# Pairing a minibinder with a strand of an AlkB family dioxygenase

A tyrosine stood out on the target's sheet, offering both an aromatic ring to lean against and a hydroxyl for hydrogen bonding. The target was a bacterial alpha-ketoglutarate-dependent dioxygenase of the AlkB family, and its partner was a 71-residue minibinder. All structures were computed, and every verdict on binding came from a prediction about the interface rather than a measurement.

Target: ARCESLANTPFNSVLENLYRDGQDSMGWHQDNEPELGRNPVIASLNLGDTRRFVLRNLHCKTQIEYELGHGALLIMAGELQHHWRHCVPKTAKPKGERINLTFRHILNY

Starting binder: MVEVSAFRRDGYLYVDVEIDGLIVFRLRVPVPEGEAARYVIIIEDSDRRLRVEIDMFPDGGVVVIIEEEEN

Predicted starting complex, target first:
Amino acid sequence: ARCESLANTPFNSVLENLYRDGQDSMGWHQDNEPELGRNPVIASLNLGDTRRFVLRNLHCKTQIEYELGHGALLIMAGELQHHWRHCVPKTAKPKGERINLTFRHILNY
Amino acid sequence: MVEVSAFRRDGYLYVDVEIDGLIVFRLRVPVPEGEAARYVIIIEDSDRRLRVEIDMFPDGGVVVIIEEEEN
């Protein structure tokens, strides 16, 4: 039998975040709340201006950066939320608006 | 509704993305277990170019980025 992660579970929630300009940001965090399950699959659709998305390892100083432009789909999966924090940093560069739609499955809803 | 299936099994990464019950993206790639891997896959036809980046970390984390690019 397949050892299923929560990857095959339909999304039942969407979180919308508006970034009006470069001063709006998302601080360092993990999507590791218990209601998301052990190894959640998080899908993030980015619309509007390009913003950096940064991963930082919890155990060492490794940092990985992505540029997420209009229409980019980011999928975080596996054990990522156990080992990495993520953020969308502030920037002084001129930025237009960005909307992020984050799709998650919430257990026991 | 967006649905995503992403898991590693028997040395492969399986990723499906469905929107409203329609599979819009399906990926099957070989990955040695316990090792880091990075793939960049370009899928192109006459009108469109999709770039798929896959980062697999030794700790078991996975990031997939799918975006459309201009030719």

The binder's sixth strand ran alongside the target, with G60, V62, V64 and I66 making backbone hydrogen bonds to target E79, A77, I75 and L73, respectively. Binder D55, V63 and I65 gathered around the tyrosine, Y66, while binder F57 lay against target L55, I64, L80 and W84. Each variant was built on the best design so far, called the parent, and its swaps were kept only if it became the new parent.

## The pairing strand and the first strand

For this binder, V63A was predicted to hinder binding. Valine had reached target Y66, L74 and L80, whereas alanine reached only Y66. The lost nonpolar contact probably outweighed new hydrogen bonds from binder D59 to target N57 and H83.

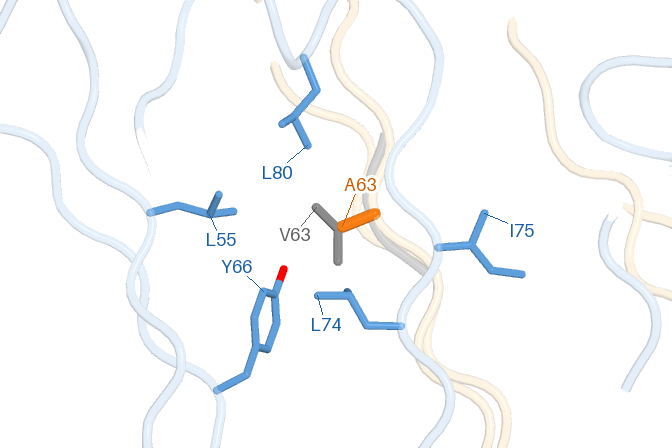
V63A is shown with the old side chain in gray, the new one in orange, and target L55, Y66, L74, I75 and L80 in blue. These views use one predicted model apiece and draw its polar contacts as dashes; a bond that most other predictions lack is treated as absent in the text.

With V4H introduced on the first strand, modelled affinity held steady. Histidine rested on target L73 and I75, where valine had made no lasting contact, but the added contact brought no evident benefit.

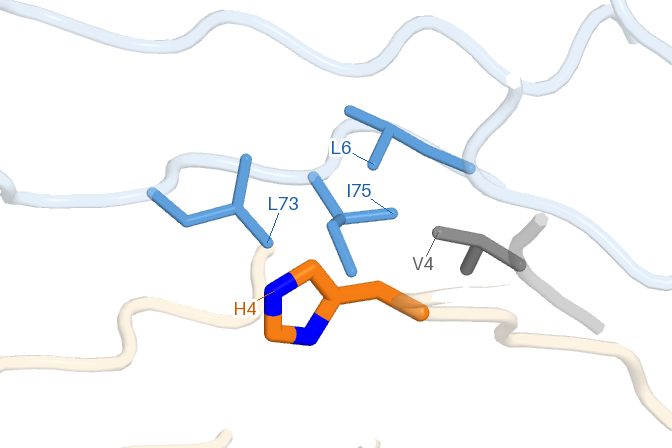
V4H appears beside target L6, L73 and I75, with the old binder laid onto the new pose.

For the E3R+R38K variant, predicted affinity stayed level with the parent's. The new arginine merely grazed target E4, and binder position 38, on the fourth strand, remained out of contact.

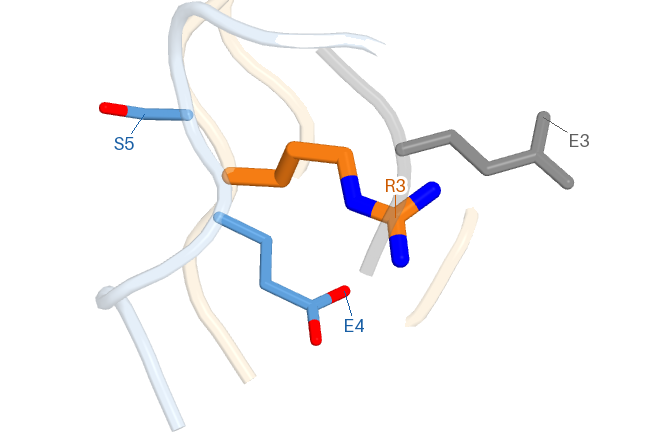
E3R appears near target E4 and S5, with the old binder superimposed on the new pose.

E3F+D20E helped predicted binding and gave a new parent. Binder E3 had lacked a steady partner, but phenylalanine settled on target P10, and binder F7 gained contact with target L6. Aromatic rings stack well on proline, and loop position 20 stayed clear of the target, so E3F was the likelier contributor, although it was not tested alone.

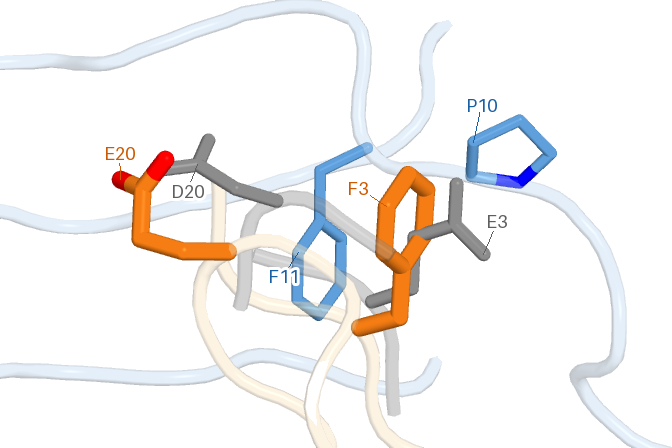
E3F+D20E is shown with target P10 and F11.

With S5N+I41F introduced, computed affinity rose, and this variant became the parent. Serine had only brushed target A7 and N8; the longer asparagine lay against A7 and hydrogen-bonded to its backbone. Binder V63 also regained contact with target L74. Position 41, on the binder's fourth strand, made no steady target contact, but its share of the gain could not be separated.

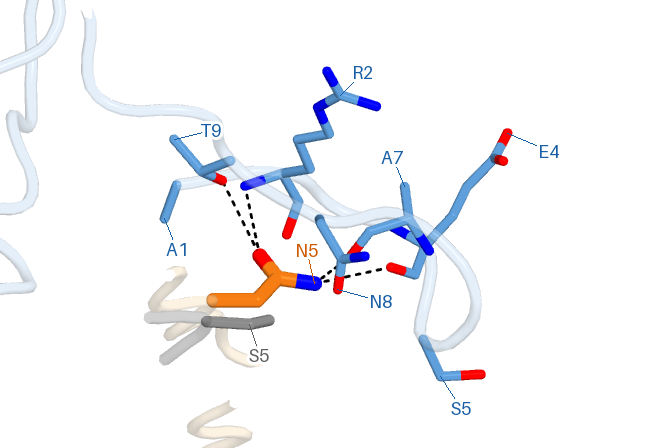
S5N is shown among target residues including S5, A7 and N8.

## The first strand, the tyrosine and the pairing edge

For F7L+D55E, predicted affinity fell below the parent's. Neither residue at binder position 7 engaged the target, and glutamate kept aspartate's hydrogen bond and packing with target Y66. Binder V63 lost target L74, perhaps reflecting a small rearrangement around the tyrosine.

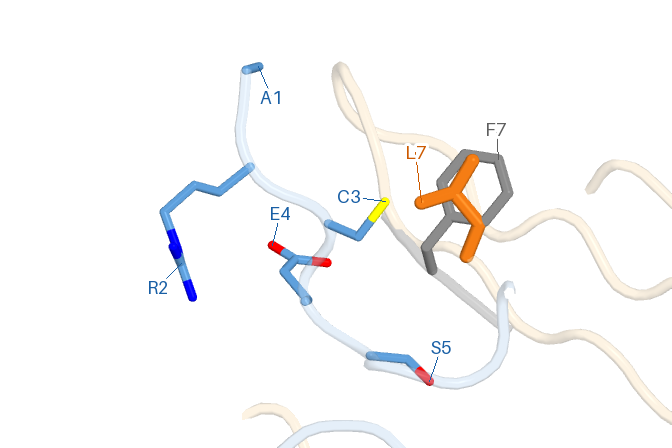
F7L is shown with target A1 through S5.

N5F+D55M hindered binding in the model. Phenylalanine touched target L6 and A7 but gave up the hydrogen bond to A7, while methionine lost the bond to target Y66 and scarcely reached it. Binder V4 also lost target F11 and V41, and binder V63 lost L74. Trading polar bonds for nonpolar bulk plausibly contributed.

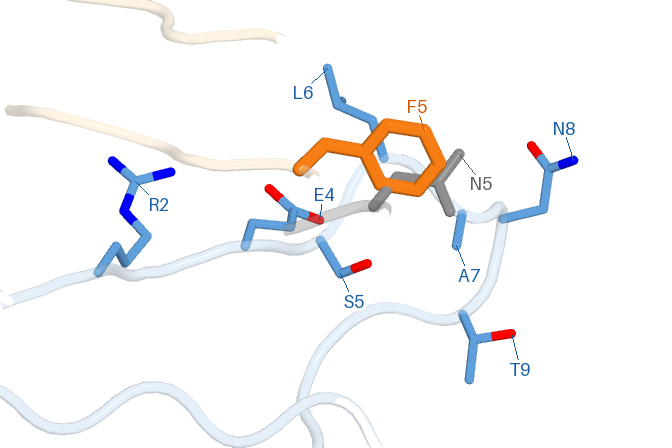
N5F is shown with target residues including L6, A7 and N8.

With G61I introduced on the pairing strand, expected affinity fell sharply. Glycine had lightly touched target A77, E79 and L80. Isoleucine packed against A77 and bonded to it through the backbone, but the pose shifted. Despite further new backbone bonds, binder G60 lost its bond to target E79, and binder F57 left target L55. The original pose apparently had no room for a branched side chain here.

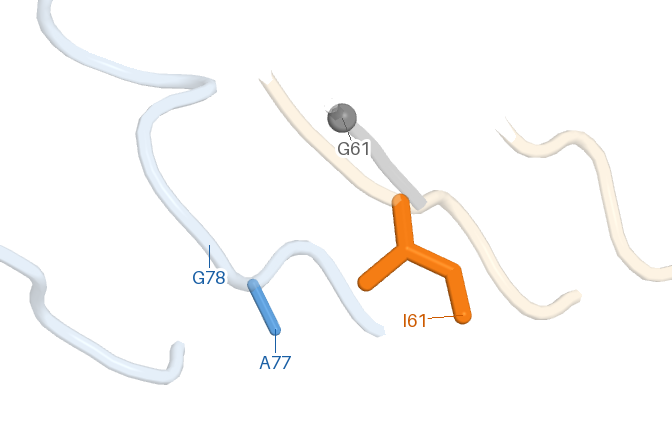
G61I appears beside target A77 and G78, with the old binder laid onto the new pose.

For F3M+D16F, computed affinity dropped relative to the parent. Binder F3 had covered target N8 and P10, whereas methionine kept only P10. Losing the ring may have mattered, though an indirect effect of D16F, out of contact on the second strand, remained possible.

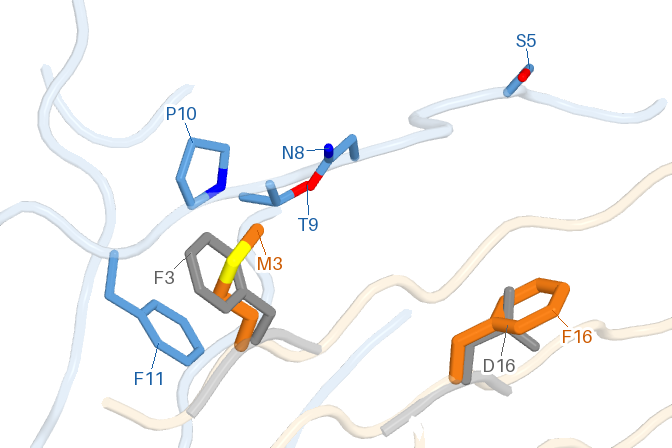
F3M+D16F is shown with target residues including N8, P10 and F11.

R8K helped predicted binding and was carried forward. Arginine had made no steady contact, and lysine only skimmed target C3. These contacts did little to explain the gain.

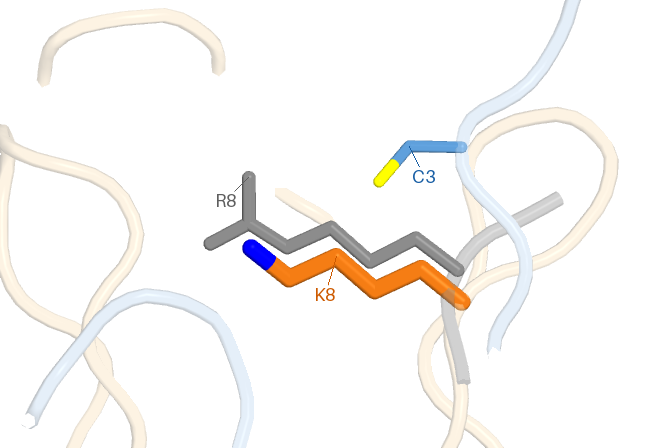
R8K is shown near target C3.

With G60A introduced, modelled affinity held steady. Alanine preserved the backbone bond to target E79 and added packing there. Elsewhere, gains and losses may have cancelled: binder V2 reached target L73 and I75, while binder V4, A6 and D59 lost target F11, V41 and N57, respectively.

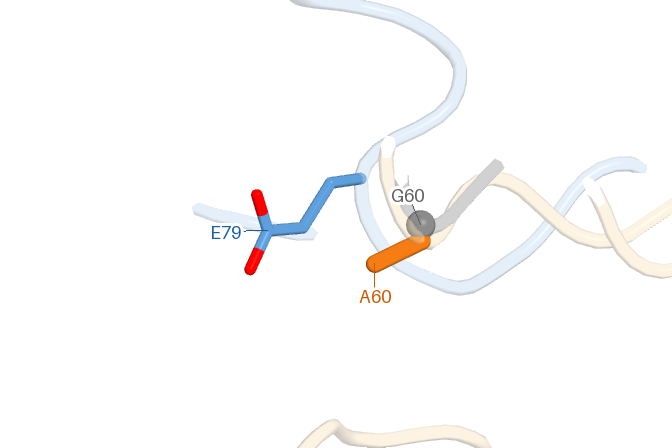
G60A is shown beside target E79.

## The supporting strands and the nonpolar patch

For L27M+P30A, predicted affinity fell far below the parent's. Neither third-strand position engaged the target before or after. Binder D59 lost its hydrogen bond to target N57, but that had also happened harmlessly with G60A, so the contacts left the drop unexplained.

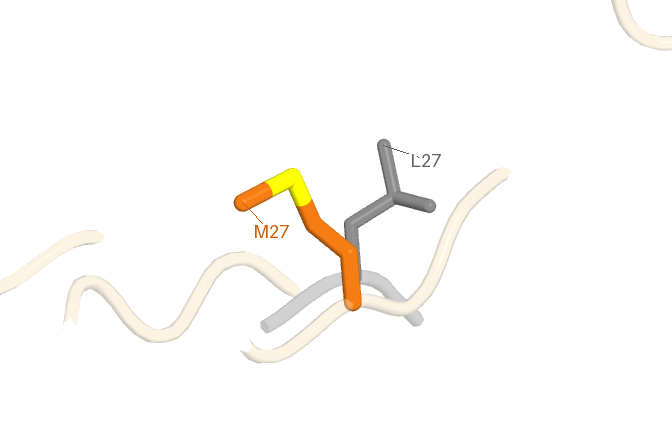
L27M is shown with no target residue close enough to draw.

D55E+V62I+E67G was predicted to hinder binding. Isoleucine preserved valine's contacts with target A77. Binder E55 still hydrogen-bonded to target Y66 but no longer packed against it, glycine gave up target A72, and binder V63 and D59 lost target L74 and N57. Thinner packing was a plausible cause, though no single swap could be blamed.

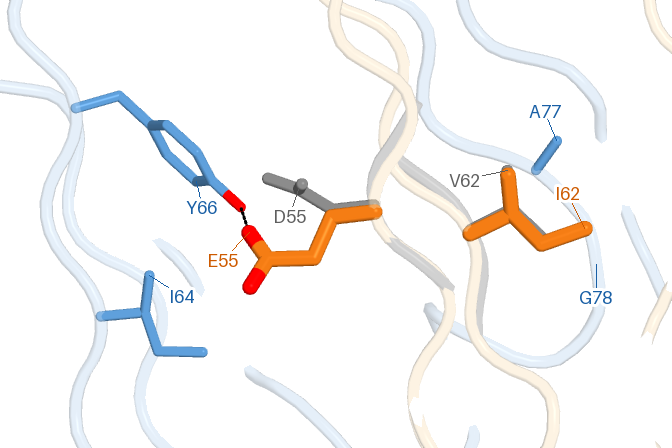
V62I+D55E is shown with target I64, Y66, A77 and G78.

With K8R+E53Q+F57M introduced, computed affinity fell. Methionine retained target I64, L80 and W84 but lost L55, suggesting that a flat ring filled this patch better. However, K8R also undid an earlier gain and removed the light touch on target C3. Binder position 53 only grazed target Y66 in either form.

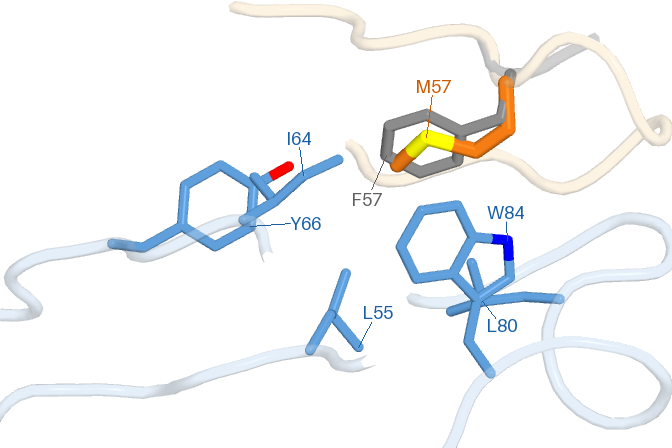
F57M is shown with target L55, I64, Y66, L80 and W84.

For V24N+R49K+M56L, predicted affinity rose, making it the new parent. None of these third- and fifth-strand positions held a target contact before or after, so the effect was presumably indirect. Binder V2 gained target L73, binder A6 moved from target V41 to A77, and binder V4 and D59 lost target F11 and N57.

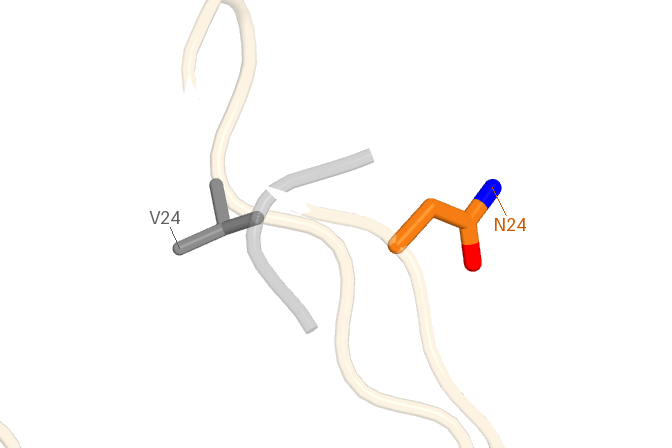
V24N appears with the old binder laid onto the new pose and no target residue near enough to draw.

L22P+P30A+P32R was binding-neutral in the model. These positions, in the third strand and the following loop, stayed off the target, while binder V2 and V64 gained packing on target I75 and binder A6 lost target A77. Tolerance of P30A here cast suspicion on L27M for the earlier drop, although the backgrounds differed.

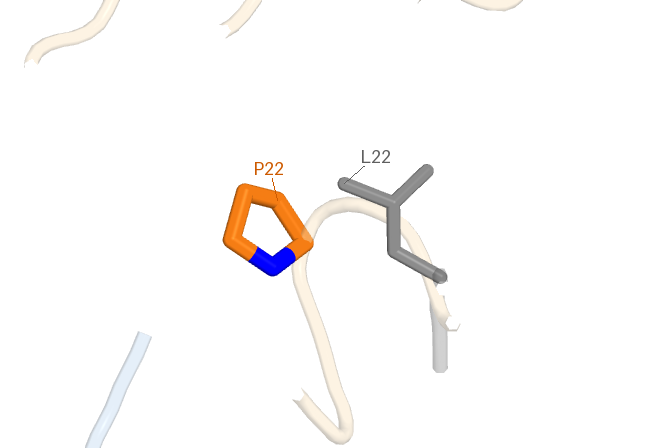
L22P appears with the old binder superimposed on the new pose and no target residue in drawing range.

## Side chains along the target strand

With V4M+A6Y+V64I introduced, expected affinity fell steeply. Methionine kept valine's contact with target I75, and isoleucine added packing there. Where alanine had met only target A77, tyrosine also reached A7 and V41 and bonded to the backbones of A7 and G78. Yet binder K8 lost a salt bridge that it made to target E79 in the parent, binder D59 lost its backbone bond to target H83, and binder V2 left target L73. The added bulk may have displaced more useful contacts.

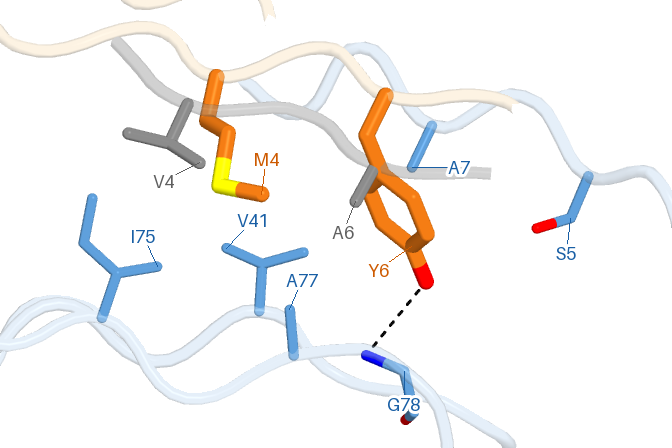
A6Y+V4M appears with target residues including A7, V41, I75 and A77, with the old binder laid onto the new pose.

For V2A+V63W, predicted affinity was far below the parent's. Binder V2 had rested on target L73, and binder V63 on target Y66, L74 and L80. The variant could not be placed reliably on the target, so its contacts were unknown. Tryptophan may have overfilled valine's space, but V2A could also have contributed.

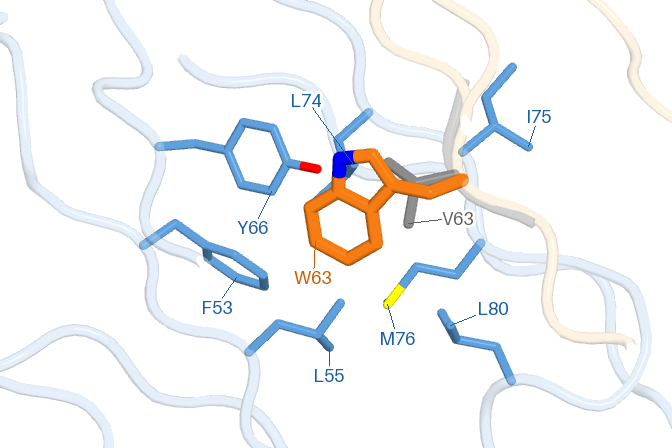
V63W is shown with target residues including Y66, L74, M76 and L80.

## The interface as a whole

The best design was the V24N+R49K+M56L variant, which also inherited E3F+D20E, S5N+I41F and R8K. Its interface was modelled with confidence, and its predicted binding was far better than that of the starting binder.

Final binder: MVFVNAFKRDGYLYVDVEIEGLINFRLRVPVPEGEAARYVFIIEDSDRKLRVEIDLFPDGGVVVIIEEEEN

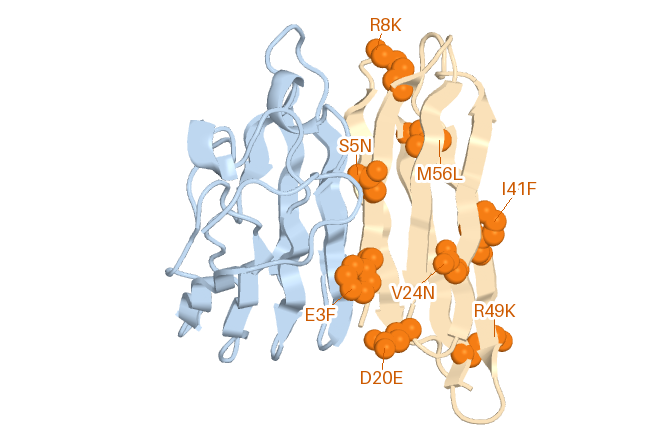
The final complex is shown with the target in pale blue, the binder in pale orange, and side chains that differ from the start as orange spheres.

The predictions favored a binder whose positions 60, 62, 64 and 66 paired through the backbone with the target between L73 and E79. Along that strand, they preferred glycine to isoleucine at 61, and a medium-sized nonpolar residue, valine, at 63 against target Y66, L74 and L80. Lysine was preferred to arginine at binder position 8, where it eventually paired with target E79.

On the weaker evidence of combined swaps, they favored an aromatic ring at binder 57 for the patch around target L55 and W84, a short hydrogen-bonding aspartate at 55 for target Y66, phenylalanine at 3 for target P10, and asparagine at 5 beside target A7. They argued against shrinking binder position 63, and most strongly against variants that added bulk at 61, at 63, or at 4, 6 and 64 together. Extra contacts did not ensure better predicted binding, and swaps away from the interface could not be assumed harmless.